Mutating a minibinder against a DUF306 domain-containing protein

A glycine, the one amino acid without a side chain, sits within a helical stretch of this target, a DUF306 domain-containing protein from Nonlabens. Around it lie leucine, valine, threonine and glutamate, a mixture of greasy, polar and charged surfaces. Every structure and outcome here is predicted, and none comes from a binding measurement.

Target sequence: MKTFVSIFLVGFLLISLNSCDETRQVLNTGSRVELNGSYNVTQLNGTTVNNNQTINFNGLGKTVSGNAGCNTYNASFTIETYQLTIGDVALTRKSCPDMKAENDFLAALDKVTSYQKTDGTLNLLDANNNIVIKAAAAN

Starting binder sequence: DEIRELAITFTRLEQLFLLAPESEKNRIYMNMRAIIEYFRNSSDPRYRRIADIMEMRLMIVLALDN

Folding the sequences together gives this model.
């Protein structure tokens, strides 16, 4: 047996002892890293929008933040078994002439329970697997 | 620190990939790819070297699976 292969096999065996809770935590961390990044919102509830709304996931810090249209927002988030939960949203308290875009975004964000990420596109889904927010990766 | 946390996570994902049912393997693979891209997209050459090492390890894991 080559020493390189033996070291790999022994290392693999010594590391293989995971509990169900540890395995779940590892998968949750990987999913948070998958979410990590900055995104520009392009659709709300299937309707194309250009409201300068952003979503910034910090996968390691477990926070989500951005511009909701008028105000900035921040919240915690968790991933559990591929389910995304966004916590209570804190907002700045600006008043703008048109608050509809912000209200629509925050209402959509409140429905989010899961995500899909494909080729730089982030889809946030509600409990019925409807895409409520579509966003493109920002540069 | 973040390098240590993600390196540990990646090593655990290697093990999970080899042990997981076929229906879960693609999700685990995508998580491993996401960590590699996190390091790959850094301006720090040390992070990009870590991405290269992780890429090589992923190739080995895929070879061991088939």
């Amino acid at each position: 047996m080559k020493t390189f292969v033996s070291i790999f096999l022994v290392g693999f065996l010594l590391i293989s002892l995971n509990s169900c809770d540890e395995t779940r935590q590892v998968l949750n961390t990987g999913s948070r890293v998958e979410l990590n990044g900055s995104y520009n919102v392009t659709q709300l509830n299937g309707t194309t929008v250009n409201n300068n709304q952003t979503i910034n996931f910090n996968g390691l810090g477990k926070t989500v933040s951005g511009n909701a249209g008028c105000n900035t927002y921040n919240a915690s988030f968790t991933i559990e078994t591929y389910q995304l939960t966004i916590g209570d949203v804190a907002l700045t308290r600006k008043s703008c002439p048109d608050m509809k875009a912000e209200n629509d975004f925050l209402a959509a964000l409140d429905k989010v329970t899961s995500y899909q990420k494909t080729d730089g596109t982030l889809n946030l889904l509600d409990a019925n697997n409807n895409i409520v927010i579509k966003a493109a990766a920002a540069n | 620190d973040e390098i240590r946390e993600l390196a540990i996570t990646f090593t655990r994902l290697e093990q999970l990939f080899l042990l997981a049912p076929e229906s879960e393997k693609n999700r685990i693979y995508m998580n491993m790819r996401a960590i590699i891209e996190y390091f790959r997209n850094s301006s720090d050459p040390r992070y990009r070297r870590i991405a290269d090492i992780m890429e090589m390890r992923l190739m080995i894991v895929l070879a061991l699976d088939n």

Each step mutates the baseline, the best binder so far. The first baseline is the starting design, which the model cannot place reliably on the target.

Step 1. E5L and L18W in the binder's first helix accompany R27V in its second. None of the old residues has a dependable contact. In the model, do these mutations tighten or loosen the complex? Result: They loosen it, and the baseline stays. The variant trades charges for greasy surface, but it has no reliable placement either, so contacts cannot explain the drop.

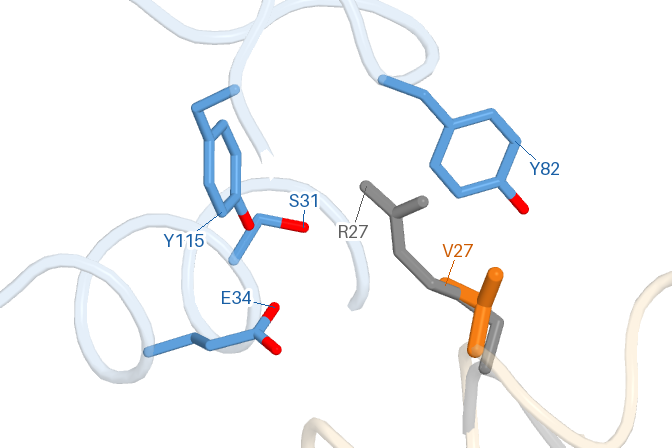
R27V near target S31, E34, Y82 and Y115, with the old side chain gray, the new one orange and target residues blue. Dashes in these pictures mark polar contacts in a single prediction; some don't hold up in repeat predictions, and the text doesn't count them.

Step 2. R12K exchanges one positive side chain for another in the first helix, where the arginine has no established partner. Is predicted binding up, down or flat? Result: About flat, so R12 stays. The lysine rests against target E22 and V26 and forms a salt bridge, a pairing of opposite charges, with E22. Keeping the charge may be why little changes.

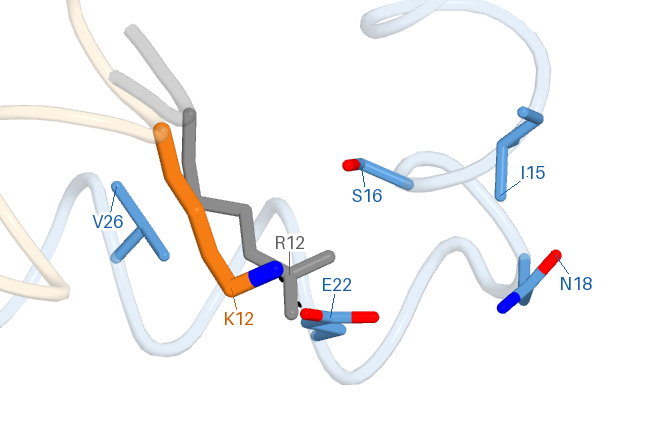
R12K near target E22 and V26.

Step 3. R12Y puts an aromatic ring at the same position, and A34G removes a methyl group from the second helix. Neither old residue has a known contact. Would they make the binder better? Result: Probably not; the prediction is worse, and both are dropped. The binding position remains uncertain. The lost charge could matter, as could glycine's tendency to weaken helices.

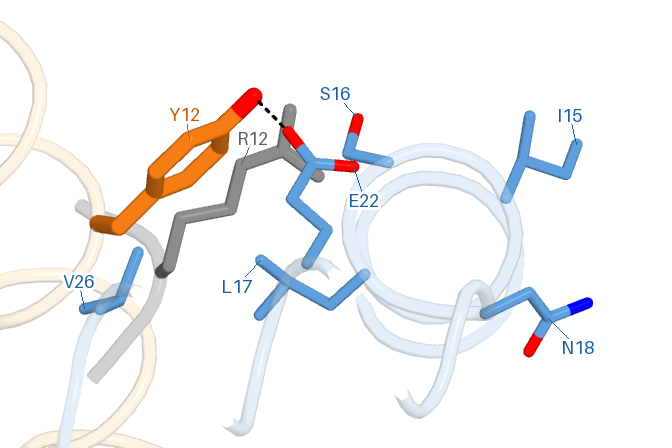
R12Y near target L17, E22 and V26.

Step 4. R27V, N31L and A34E alter the second helix, again at positions without established contacts. Does the modelled binder become less sticky toward the target? Result: Yes, less sticky, and the baseline holds. With no trustworthy arrangement to inspect, the loss cannot be assigned to any one mutation.

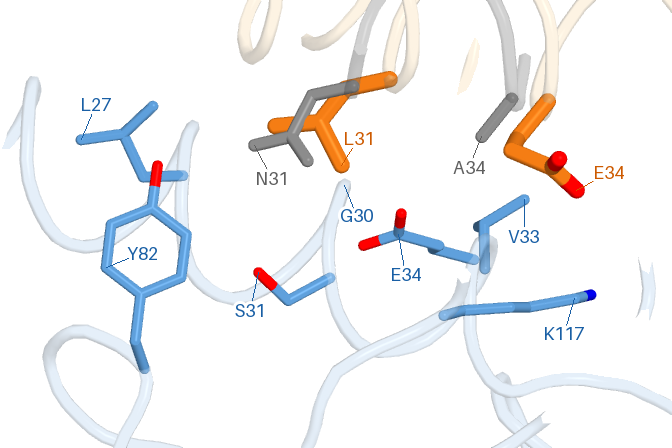
N31L and A34E near target L27, G30, V33 and E34.

Step 5. I8R in the first helix joins M30Q and R33K in the second, replacing residues with no known partners. True or false: this variant is predicted to bind less tightly than the baseline. Result: False; it is predicted to bind more tightly and becomes the baseline. The binder now has a definite placement, yet its Q30 only grazes target E34, while R8 and K33 make no lasting contact. The contacts do not explain the gain, though replacing greasy residues with polar ones might discourage competing orientations.

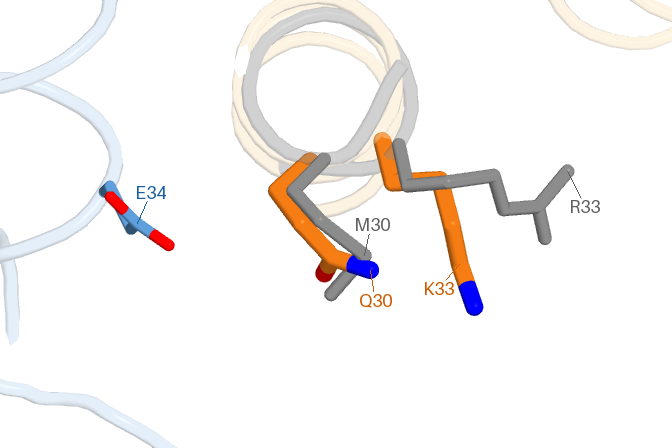
M30Q and R33K near target E34.

Step 6. L13S, E24N and Y38A replace a leucine lying against target V26, a glutamate hydrogen-bonded to target Y82 and a tyrosine resting on target L60. Before ordering this variant, should you expect better or worse binding? Result: Much worse in the prediction, so it is set aside. The binder loses its definite placement. Shrinking the leucine and tyrosine plausibly removes useful hydrophobic packing, though the mutations are not tested separately.

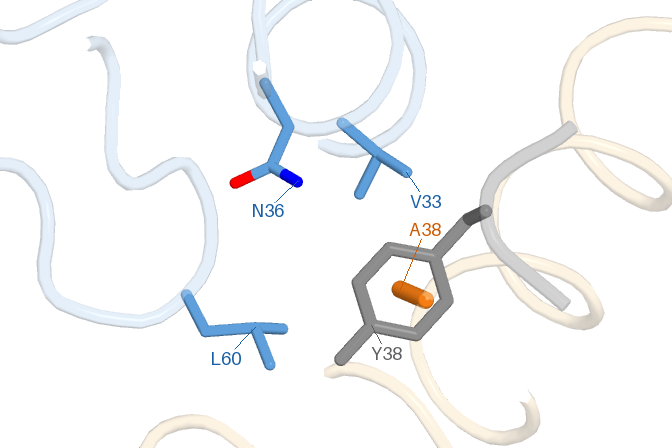
Y38A near target V33, N36 and L60.

Step 7. R27Y and N31A change the second helix. Binder R27 leans on target Y82 and hydrogen-bonds to target Y115, while binder N31 covers the helical glycine, target G30. Does the modelled complex tighten or loosen? Result: It loosens greatly, and the baseline stays. No reliable placement survives. Tyrosine may be unable to reproduce arginine's reach and bonding, and alanine may leave a gap over the glycine.

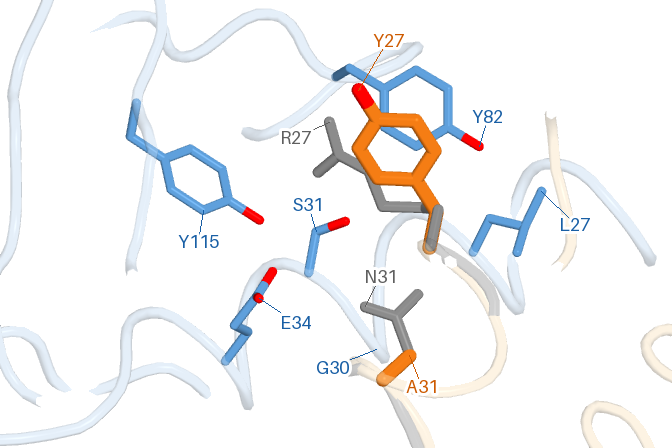
R27Y and N31A near target G30, Y82 and Y115, with the variant laid onto the earlier design's pose.

Step 8. E5D, L13F and A34Q come together. Binder E5 brushes target T29 and R32, binder L13 touches target V26, and binder A34 sits against target V33 and E34. Is predicted binding up, down or flat? Result: Sharply down, and none is kept. The model can no longer position the binder with confidence. Larger side chains at 13 and 34 could be crowding the target helix.

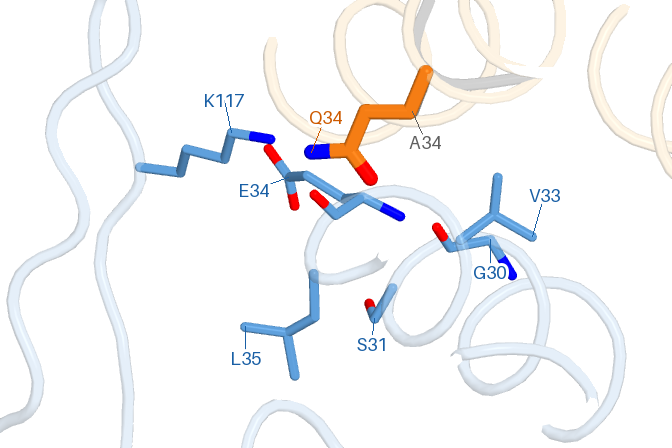
A34Q near target G30, V33 and E34, with the variant laid onto the earlier design's pose.

Step 9. T9I replaces a threonine that rests on target T29, and F39M replaces a phenylalanine with no lasting target contact. Would they improve the binder? Result: Probably not; it looks worse in the model, and the baseline remains. The placement becomes uncertain. Isoleucine may be too long here, or losing the phenylalanine may disturb the binder's own fold.

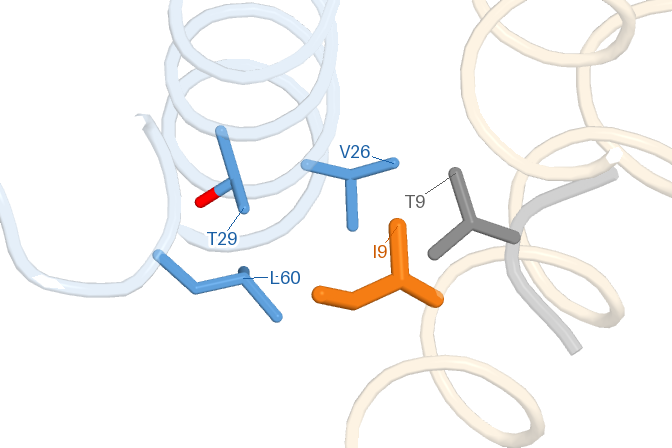
T9I near target V26, T29 and L60.

Step 10. E2M, L16F and I28Q affect both helices. Binder E2 lies against target L60, binder L16 meets target T23 and L27, and binder I28 just reaches target L27. Is the variant predicted to be less sticky? Result: Yes, far less, so it is discarded. It has no dependable binding position. A rigid ring at 16 might fit poorly where leucine sits, but either other mutation could be responsible.

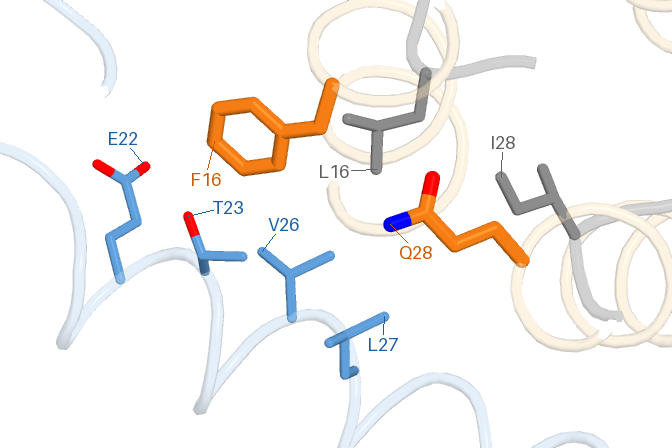
L16F and I28Q near target T23, V26 and L27.

Step 11. N31L replaces the asparagine over target G30, and I50T changes a third-helix residue that has no steady target contact. True or false: predicted binding is weaker than the baseline's. Result: False; it is predicted to be far stronger, and both mutations enter the baseline. Binder L31 spans target L27, G30 and E34, while T50 still has no steady partner. Elsewhere, binder L6 and Y38 gain contact with target V33, binder T9 reaches target V26, and binder E24 loses its hydrogen bond to target Y82. Leucine plausibly fills the hollow above the glycine, but I50T may contribute too. N31L also appears in step 4, so its background and companions seem to matter.

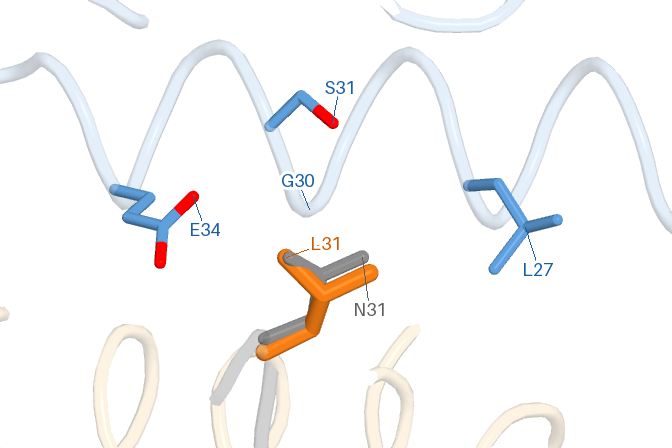
N31L near target L27, G30, S31 and E34.

Step 12. T9V swaps a hydroxyl for a methyl on a side chain touching target V26 and T29. If you ordered this variant, would you expect better or worse binding? Result: Better; predicted binding improves, and V9 joins the baseline. The valine keeps target T29 but leaves V26, and binder L6 and A34 lose touch with target V33. The gain therefore does not come from added contacts. Valine may bury more easily than threonine while taking up about the same space.

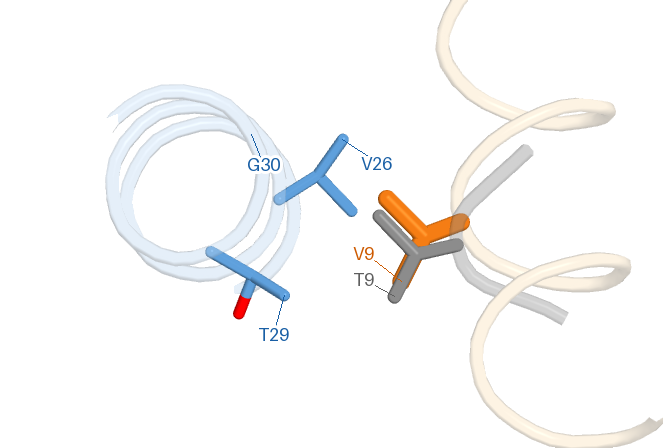
T9V near target V26, T29 and G30.

Step 13. A34L enlarges the binder alanine that sits against target E34. Does this tighten or loosen the computed complex? Result: It loosens it severely, so A34 stays. This single mutation costs the binder its reliable placement, suggesting that the helices approach too closely for leucine. That fits the earlier glutamate and glutamine variants. The glycine variant also fares worse, though alongside another mutation, so smaller is not necessarily better.

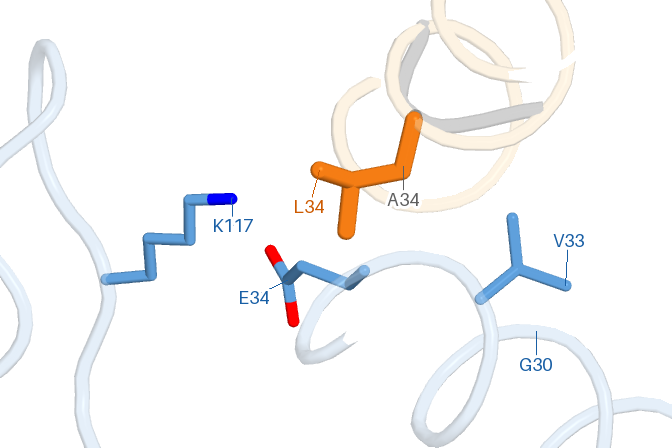
A34L near target G30, V33 and E34, with the variant laid onto the earlier design's pose.

Step 14. R27W replaces an arginine that now hydrogen-bonds to target S31 and Y115, forms a salt bridge with target E34 and lies against target Y82. Is modelled binding up, down or flat? Result: Far down, and R27 is retained. The tryptophan finds no lasting partner, and binder Y38 loses contact with target N36. This site seems to need arginine's long, charged, hydrogen-bonding side chain, which the earlier valine and tyrosine also lack.

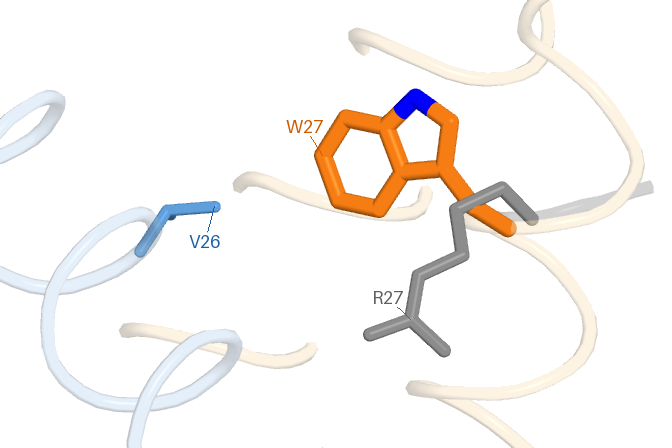
R27W with target V26, the old binder laid onto the new pose.

Step 15. Y38R replaces the tyrosine that spreads across target V33, N36 and L60. Would this make the binder better? Result: Probably not; the prediction is much worse, and Y38 stays. The arginine only skims target V33 and L60, although binder L6 and A34 regain contact with V33. A broad ring probably covers this largely greasy patch better than a flexible, charged chain, or the alanine of step 6.

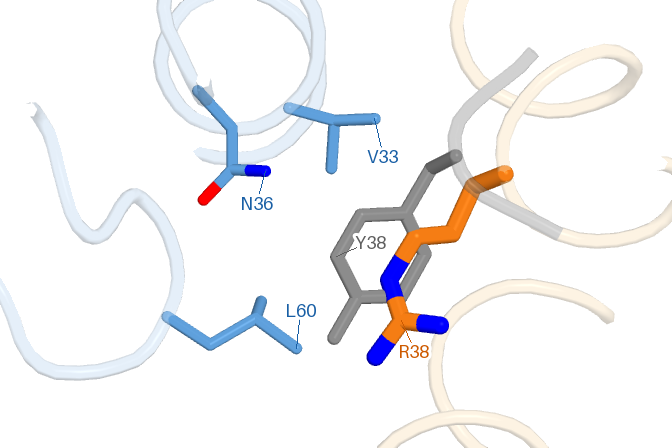
Y38R near target V33, N36 and L60.

Step 16. L6F puts a ring in place of the first-helix leucine that touches target L60. Does the binder become less sticky in the model? Result: Yes, much less, and the baseline is unchanged. The phenylalanine keeps target L60 and adds T29 and V33, so lost contacts at this position are not the explanation. Its bulk may strain the surrounding fit.

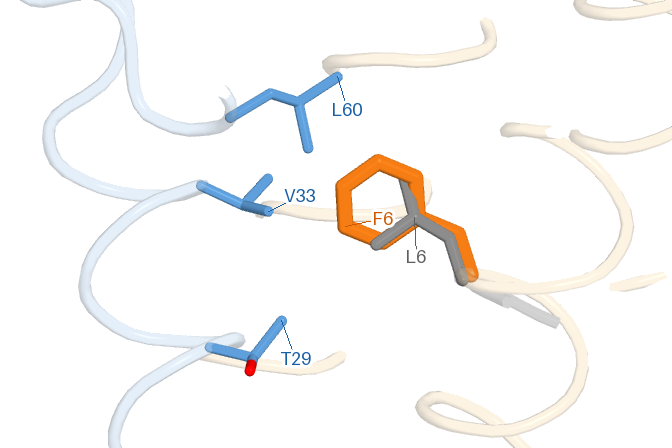
L6F near target T29, V33 and L60.

Step 17. V9I lengthens the valine on target T29, and R12I replaces an arginine that lies against target E22 and V26 and forms a salt bridge with E22. True or false: this variant is predicted to bind less tightly. Result: True; predicted binding weakens, and neither mutation is kept. Binder I9 touches target V26 and T29, while I12 keeps only V26. Losing the salt bridge is a plausible cause, consistent with the lysine and tyrosine variants, but isoleucine at 9 also features in the decline at step 9.

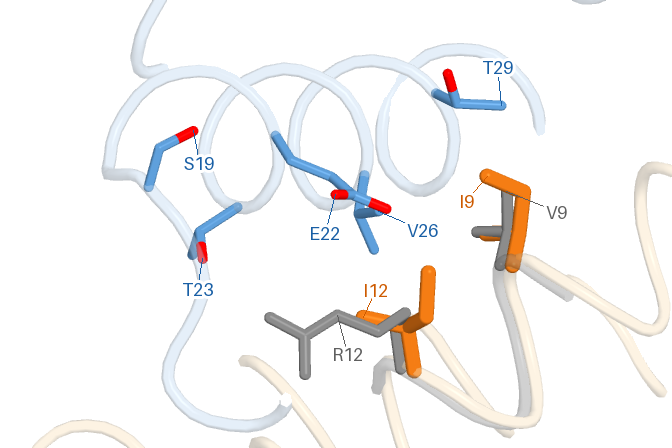
V9I and R12I near target E22, T23, V26 and T29.

The best design overall comes from step 12 and carries I8R, T9V, M30Q, N31L, R33K and I50T. It is predicted to bind far better than the start, with a confidently modelled interface.

Final binder sequence: DEIRELARVFTRLEQLFLLAPESEKNRIYQLMKAIIEYFRNSSDPRYRRTADIMEMRLMIVLALDN

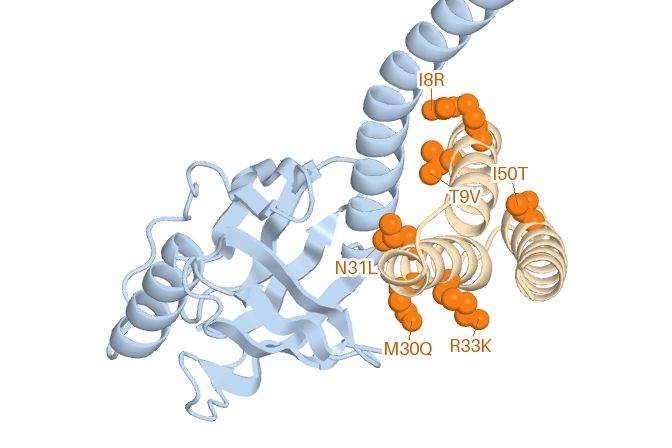
The final complex, with the target pale blue, the binder pale orange and side chains that differ from the start as orange spheres.

The predictions favor two binder helices that lay well-sized nonpolar side chains along the target helix. Leucine at binder position 31 covers target G30 and its neighbors, compact valine at 9 meets target T29, and alanine at 34 fits close to target E34. Binder L13, L16 and I35 rest on target V26, T23 and V33, respectively. Binder E2, L6 and the ring of Y38 gather around target L60. Support is most direct at binder positions 6, 9, 27, 34 and 38, each mutated alone.

The predictions also favor positive charges facing the target's glutamates. Binder R27 pairs with target E34 while engaging S31, Y82 and Y115, and binder R12 pairs with target E22, a role lysine may also fill. They argue against giving up those charges, replacing the ring at 38 with a charged chain, or adding bulk at 6 and 34. In these models, a side chain that touches more of the target does not necessarily fit it better.